A leucine on one strand of bacterial citrate lyase acyl carrier protein lies among several side chains of the nanobody (VHH) followed here, a greasy spot in a site otherwise rich in charge. Every structure and every effect on binding below is computed, not measured.

The target sequence is: MEIIKDALAGTLESSDVMVRIGPCDEPGIHLELESLVKQQFGNAIERVARETLAKLGVERAHVVIDDKGALECVLRARVQAAVMRAAEQTEIQWGAI

The starting nanobody is: QVQLQESGGGLVQAGGSLRLSCTTSGLTFSRSFLSWFRQAPGEEREFVGAISGSDGHTDYADSVKGRFTISRDNAKNTFYLQMNSLKTEDTAVYYCAALSRGSSTSSRFTQYWGQGTQVTVSS

The two are predicted to dock like this:
């Protein structure tokens, strides 16, 4: 998917994560991470986010992730929602419909 | 130069309503994420809600959902927090904030903060 506008998903409440994404002219995922558990889990959070973006076919974006202790499934869901809004997609791209 | 300024704070009785404004300069709203936070004395700053300047999508903290509404007026470079059914627990300094990038898609997002406005909810 191509990121064509700024979009957000999630909150900054306990056990949630806010994902904010915008277009980028430069190749690659330009990711900034803030997390209360960054020292322990920052690498895992970034890996899951980058993995999810790659599965969605996102090659160029600015991404800001603010994590308040979200489960990995929540993180994946928030990244997917932000990407779908930012690409203006209304249909599921993965799961081969 | 980016600036944010809150207004509309004050004293209100529990069950009442209050509307805060955040007037901004130096931002393009369609390239900004706009947020409200609050901080009670001795507490950490807590998230209240956010609105995407691009499409108006909102998310709220559970403690305010259904009571508080964020809206924007892109023409006035202003966004709002409408607070209804106020509780004494809502007493705090309220801050507006923006995560914004420049006119280029190569620019990184930068976080900006307002100065704060006091909201006091009396029983």
């Amino acid at each position: 998917m191509e990121i064509i506008k700024d979009a957000l998903a999630g909150t900054l409440e306990s056990s949630d994560v806010m994902v904010r994404i915008g277009p980028c002219d430069e190749p690659g995922i330009h990711l900034e991470l803030e997390s209360l558990v960054k020292q322990q889990f920052g690498n895992a959070i970034e890996r899951v986010a980058r993995e999810t973006l790659a599965k969605l076919g996102v090659e160029r974006a600015h991404v800001v992730i603010d994590d308040k202790g979200a489960l990995e499934c929540v993180l994946r869901a928030r990244v997917q929602a932000a990407v779908m809004r930012a690409a203006e997609q209304t249909e599921i791209q993965w799961g081969a419909i | 130069q980016v600036q944010l300024q809150e207004s509309g704070g004050g004293l209100v009785q529990a069950g009442g309503s209050l509307r805060l404004s955040c007037t901004t300069s130096g931002l393009t709203f369609s390239r900004s994420f706009l947020s409200w936070f609050r901080q009670a004395p001795g507490e950490e700053r807590e998230f209240v809600g956010a609105i995407s300047g691009s499409d108006g999508h909102t998310d709220y903290a559970d403690s305010v959902k259904g009571r508080f509404t964020i809206s924007r007026d892109n023409a006035k470079n202003t966004f709002y927090l409408q607070m209804n059914s106020l509780k004494t627990e809502d007493t705090a300094v309220y801050y507006c904030a923006a995560l914004s990038r420049g006119s280029s898609t190569s620019s990184r997002f930068t976080q900006y903060w307002g100065q704060g406005t006091q909201v006091t909810v009396s029983s």

Numbering runs sequentially along each chain, not by an antibody scheme. That leucine, the target's L8, meets the binder's F33 in CDR1 and S52 and H57 in CDR2. CDR3 covers the target's R20 to D25, H62 and V64, while framework F37 and F47 rest against the target's L12. Each design mutates the running best, initially the starting nanobody, and is compared with it.

For predicted binding, S30->H with L99->S is detrimental. Binder position 30, in CDR1, only grazes the target's D6 and makes no steady contact as histidine. In CDR3, L99 lies against the target's R20 and V64, but serine reaches only R20. Lost hydrophobic contact is a plausible cause, though the mutations are not separated.

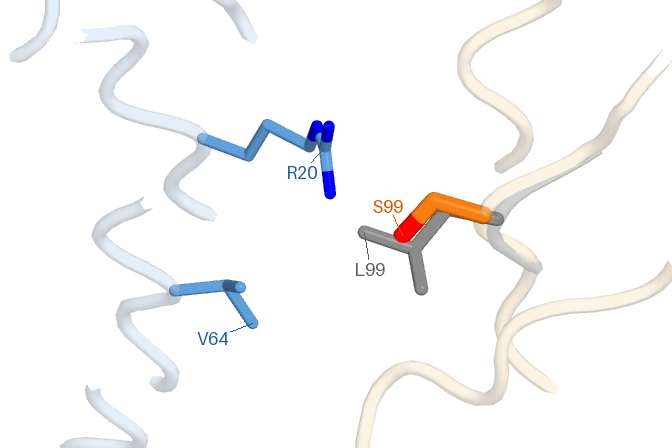
L99->S beside target R20 and V64, with the old side chain gray, the new one orange and target residues blue. Dashes in these pictures mark polar contacts in a single prediction; the discussion ignores those that don't recur across predictions.

Predicted binding after H57->F with F109->W: improved. F57 keeps histidine's contacts with the target's L8 and R85, offering a greasier ring. In CDR3, W109 keeps the target's I21, G22, H62 and V64 and trades D6 for R20. Either ring could be responsible, and both enter the running best.

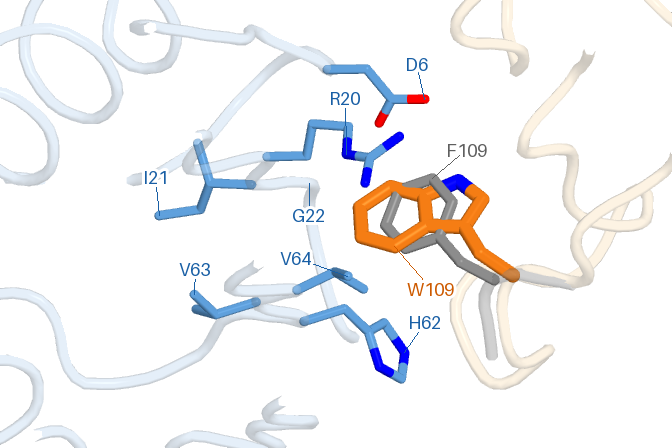
F109->W among target D6, R20, I21, G22, H62 and V64.

Following S52->N and R101->F, the binder is predicted to bind far more weakly, and the model cannot place it reliably. S52 sits against the target's L8, where asparagine may be too bulky, and phenylalanine cannot replace the salt bridge from CDR3's R101 to the target's D6.

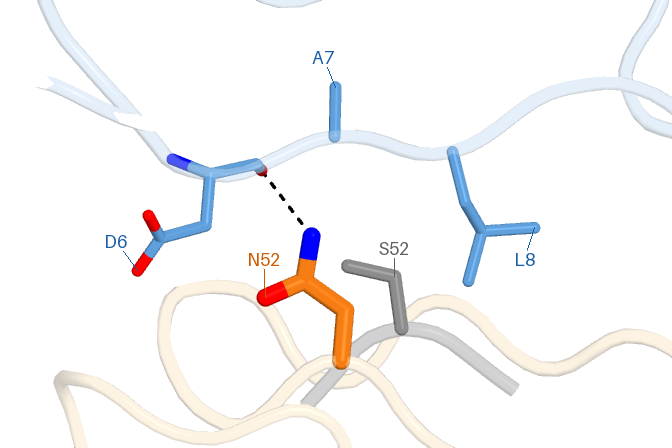
S52->N near target D6, A7 and L8.

F33->E with F57->D is predicted to be severely detrimental, leaving no trustworthy complex. F33 normally covers the target's D6, A7, L8 and R20. Both mutations replace a ring touching L8 with a carboxylate, which is probably costly to bury there.

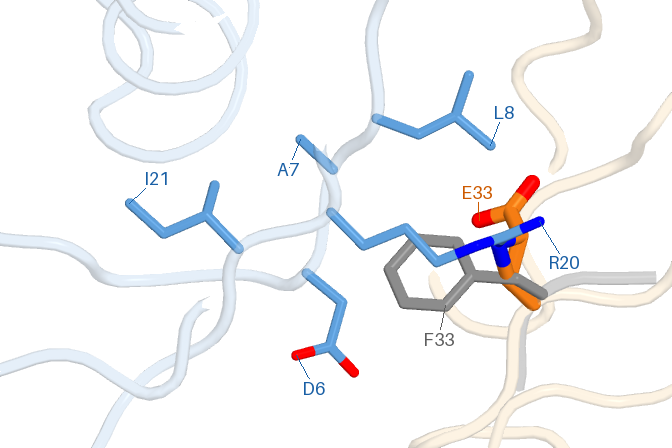
F33->E near target D6, A7, L8 and R20.

Modelled binding after D59->Q: improved. This CDR2 residue keeps its hydrogen bond to the backbone of the target's G10, while its packing shifts from T11 to L8 and G10. A longer, uncharged side chain seems to suit the leucine's edge. Q59 joins the running best.

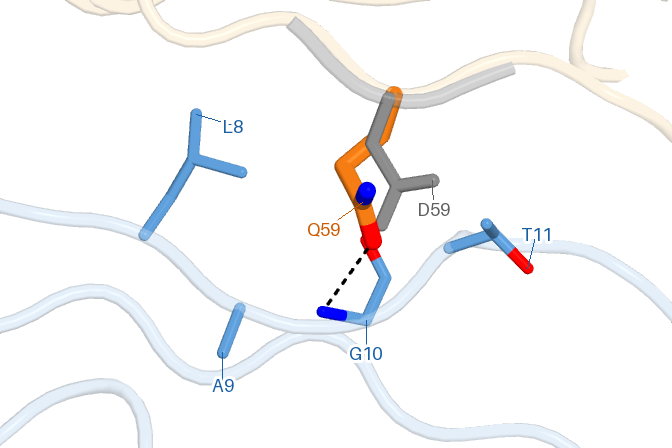
D59->Q beside target L8, G10 and T11.

Following T105->S, predicted binding is about as strong as before. In CDR3, serine loses threonine's hydrogen bond to the target's D25 but still touches it and keeps the backbone bond to H62. The methyl group appears dispensable, and the running best stands.

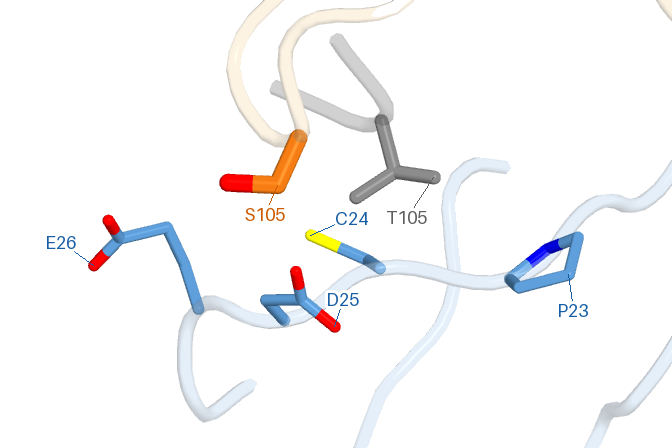
T105->S beside target P23, C24, D25 and E26.

For predicted binding, R31->L with T105->S is detrimental. CDR1 position 31 only brushes the target's D6 either way. S105 now scarcely reaches the target's D25 and loses the H62 bond, and the binder's R108 loses its salt bridge to the target's E32. Since T105->S alone is neutral, suspicion falls on R31->L, perhaps acting indirectly.

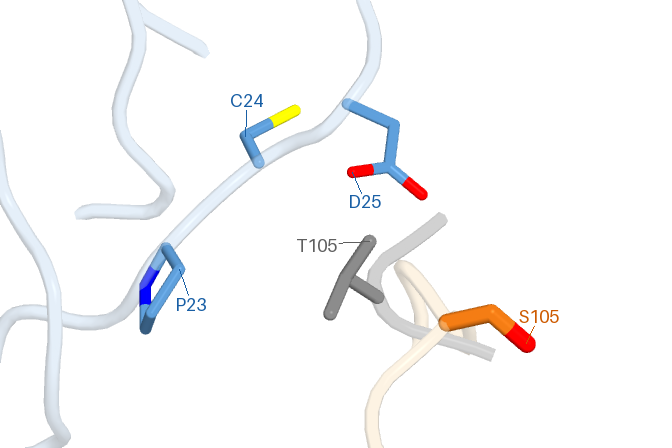
T105->S near target P23, C24 and D25.

Predicted binding after F33->H with L99->I: greatly reduced. H33 still meets the target's D6, A7, L8 and R20, and I99 still meets R20 and V64, so the contacts do not explain the drop. A more polar ring or a differently branched chain may fit less well against the same neighbours.

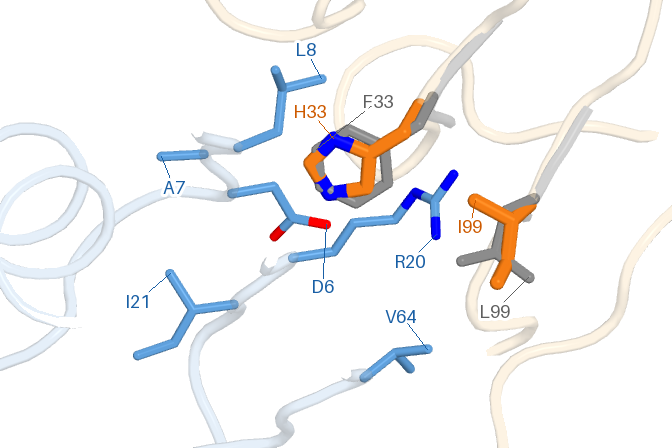
F33->H and L99->I with target D6, A7, L8, R20 and V64.

Following F29->L and T105->S, the binder is expected to bind more strongly. S105 now hydrogen-bonds to the backbone of the target's D25 as well as its side chain, and keeps the H62 bond. CDR1 position 29 has no steady target contact before or after, yet T105->S alone is neutral, so L29 may help indirectly through loop shape. Both mutations are carried forward.

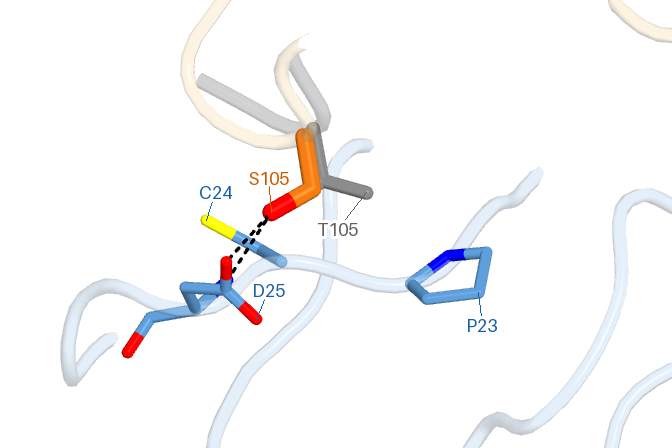
T105->S with target P23, C24 and D25.

Restoring the starting residues with F57->H and Q59->D is detrimental in the model. H57 still touches the target's L8 and R85, and D59 keeps L8 and the G10 backbone bond. With the partners unchanged, the likely cost is greater polarity beside L8, consistent with the earlier gain from D59->Q.

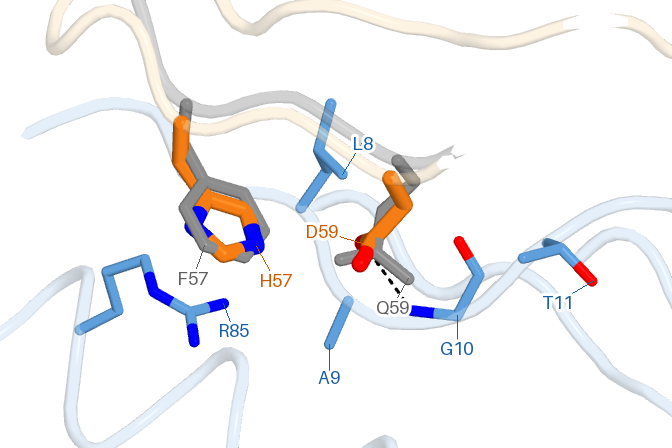
F57->H and Q59->D near target L8, G10 and R85.

Computed binding after S105->R with R108->Y: essentially unchanged. R105 exchanges the hydrogen bonds to the target's D25 for packing along P23, C24 and D25, keeping the H62 backbone bond. Y108 gives up the salt bridge to the target's E32, while the binder's S106 gains a hydrogen bond to the target's E26. Gains and losses may cancel, and neither mutation is kept.

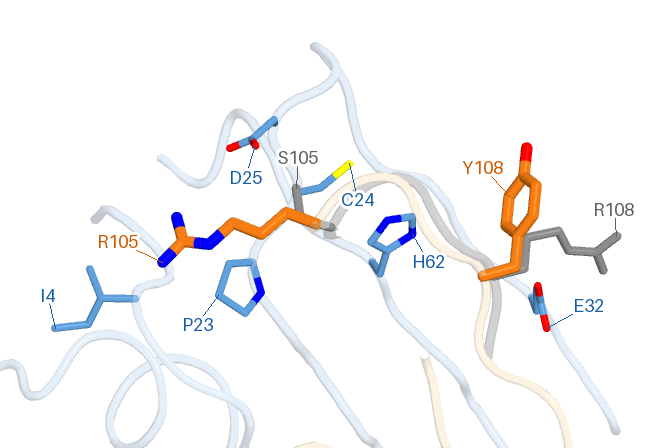
S105->R and R108->Y near target P23, C24, D25, E32 and H62.

Following F33->Y and S107->V, predicted binding is far weaker, with no dependable placement of the binder. CDR3's S107 only skims the target's H62, whereas F33 is surrounded by target residues. That makes the added hydroxyl the likelier problem, though valine could also disturb the loop.

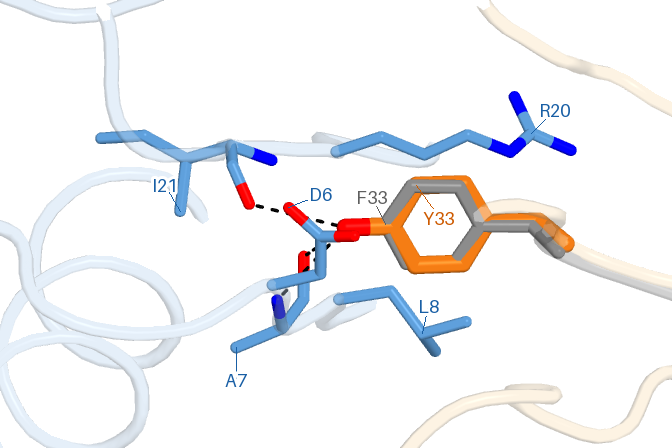
F33->Y near target D6, A7, L8 and R20.

For predicted binding, Q59->H is severely detrimental. Histidine keeps the target's L8 and the G10 backbone bond and even adds A9, but the binder's F57 loses contact with L8. A rigid ring may fit this corner less well than flexible glutamine.

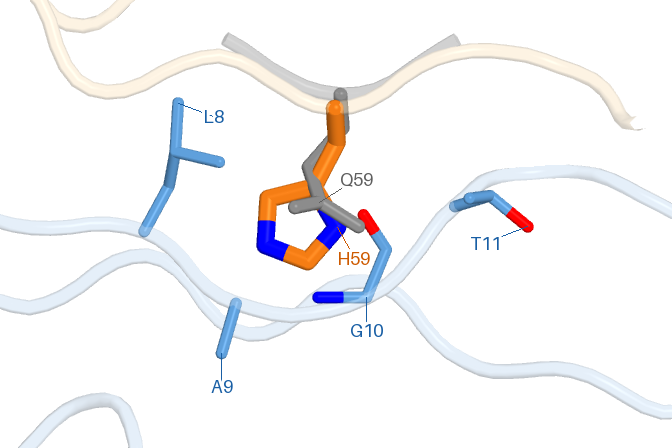
Q59->H beside target L8, A9, G10 and T11.

Predicted binding after S52->Y: greatly reduced, with no credible complex. Serine tucks against the target's L8, and a large ring probably has no room there. Crowding would also fit the earlier design carrying asparagine.

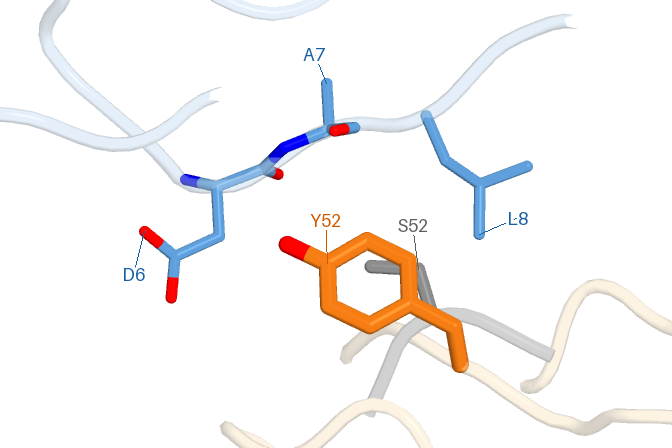
S52->Y near target D6, A7 and L8.

Following S30->Y and L99->E, the binder is predicted to bind more weakly. Y30, like serine, only grazes the target's D6. E99 forms a salt bridge with the target's R20 but loses V64, as S99 did. The charge pair may not repay the lost hydrophobic packing, although Y30 could contribute.

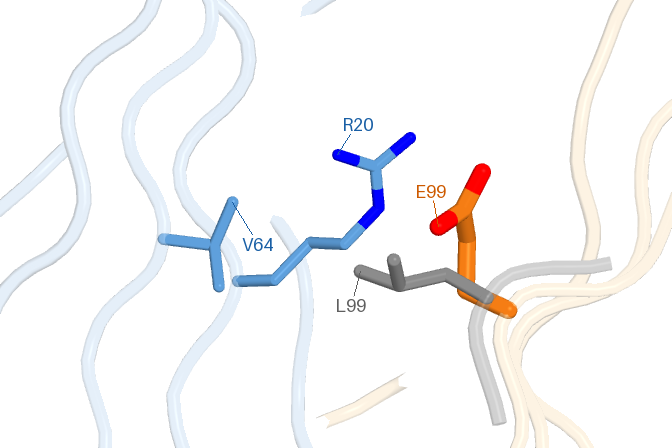
L99->E beside target R20 and V64.

For modelled binding, S30->Q with S107->Q is neutral. The glutamines, like the serines, only brush the target's D6 and H62 respectively, so both positions probably have room at the rim. The running best stays.

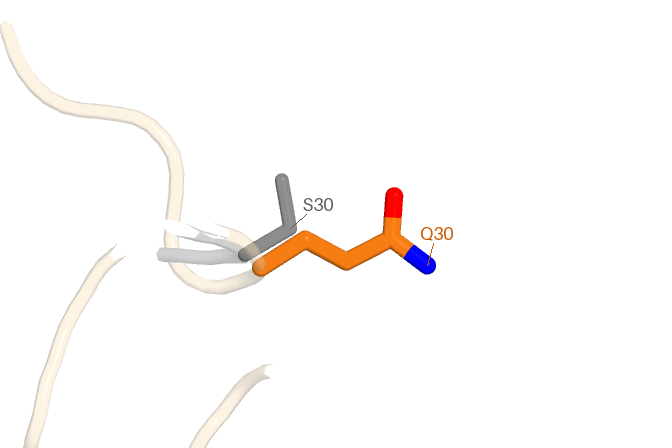
S30->Q, with no target residue close enough to be drawn.

Predicted binding after F57->Y with Q59->H: greatly reduced. Y57 retains the target's L8 and R85, while H59 keeps the G10 bond but exchanges L8 for T11. The binder's R101 also loses a hydrogen bond to the backbone of the target's P23. Q59->H alone is similarly damaging, making it the probable cause.

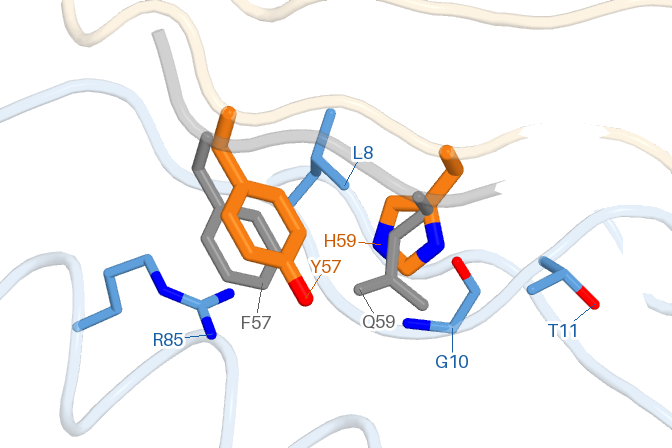
F57->Y and Q59->H near target L8, G10, T11 and R85.

Following F57->Y and W109->F, expected binding is about as strong as before. Y57 again meets the target's L8 and R85, and F109 gives up R20 but holds I21, G22, H62 and V64. Both positions seem to accept another aromatic ring, which suggests that F57 may have mattered more than W109 in their joint gain. Neither mutation is kept.

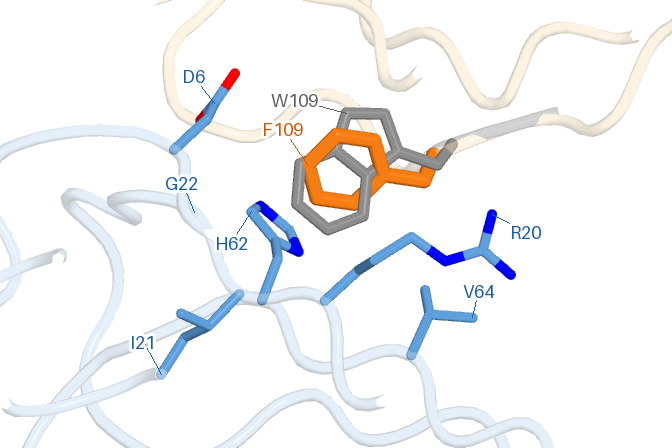
W109->F among target R20, I21, G22, H62 and V64.

For predicted binding, F57->D is detrimental. Aspartate gains a salt bridge with the target's R85 but leaves L8, so covering the leucine appears worth more than pairing the charge. The loss is milder than when F33->E accompanied it, hinting that F33 matters too.

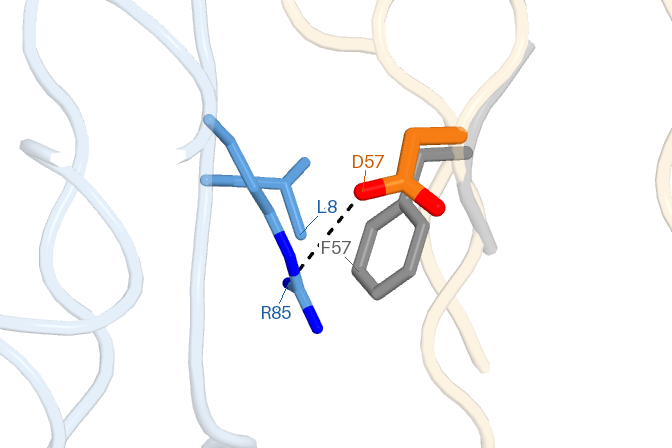
F57->D beside target L8 and R85.

The best design overall carries F29->L, H57->F, D59->Q, T105->S and W109 from F109->W. It is predicted to bind far better than the start, with a confidently modelled interface.

Its sequence is: QVQLQESGGGLVQAGGSLRLSCTTSGLTLSRSFLSWFRQAPGEEREFVGAISGSDGFTQYADSVKGRFTISRDNAKNTFYLQMNSLKTEDTAVYYCAALSRGSSSSSRWTQYWGQGTQVTVSS

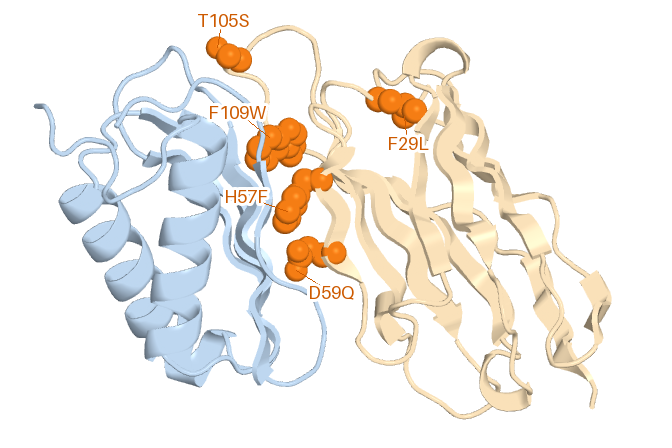
The whole final complex, with the target pale blue, the binder pale orange and side chains that differ from the start as orange spheres.

The predictions favor a binder that encloses the target's L8 with a small serine at 52, phenylalanine or tyrosine at 57, and glutamine at 59, which also bonds to the target's G10 backbone. They favor keeping phenylalanine at 33 and leucine at 99, though those positions are only changed alongside others. An aromatic at 109 covers the target's I21, G22, H62 and V64. Framework F37 and F47 against the target's L12 remain untested, and R101 pairing with the target's D6 is never tested alone.

Binder positions 30, 105, 107 and 108 appear more forgiving, while L29 and R31 may matter despite little or no target contact. The predictions argue against bulk at 52, histidine at 59, polar groups at 33, and acids at 57 or 99 that trade hydrophobic contact for a salt bridge to one of the target's arginines.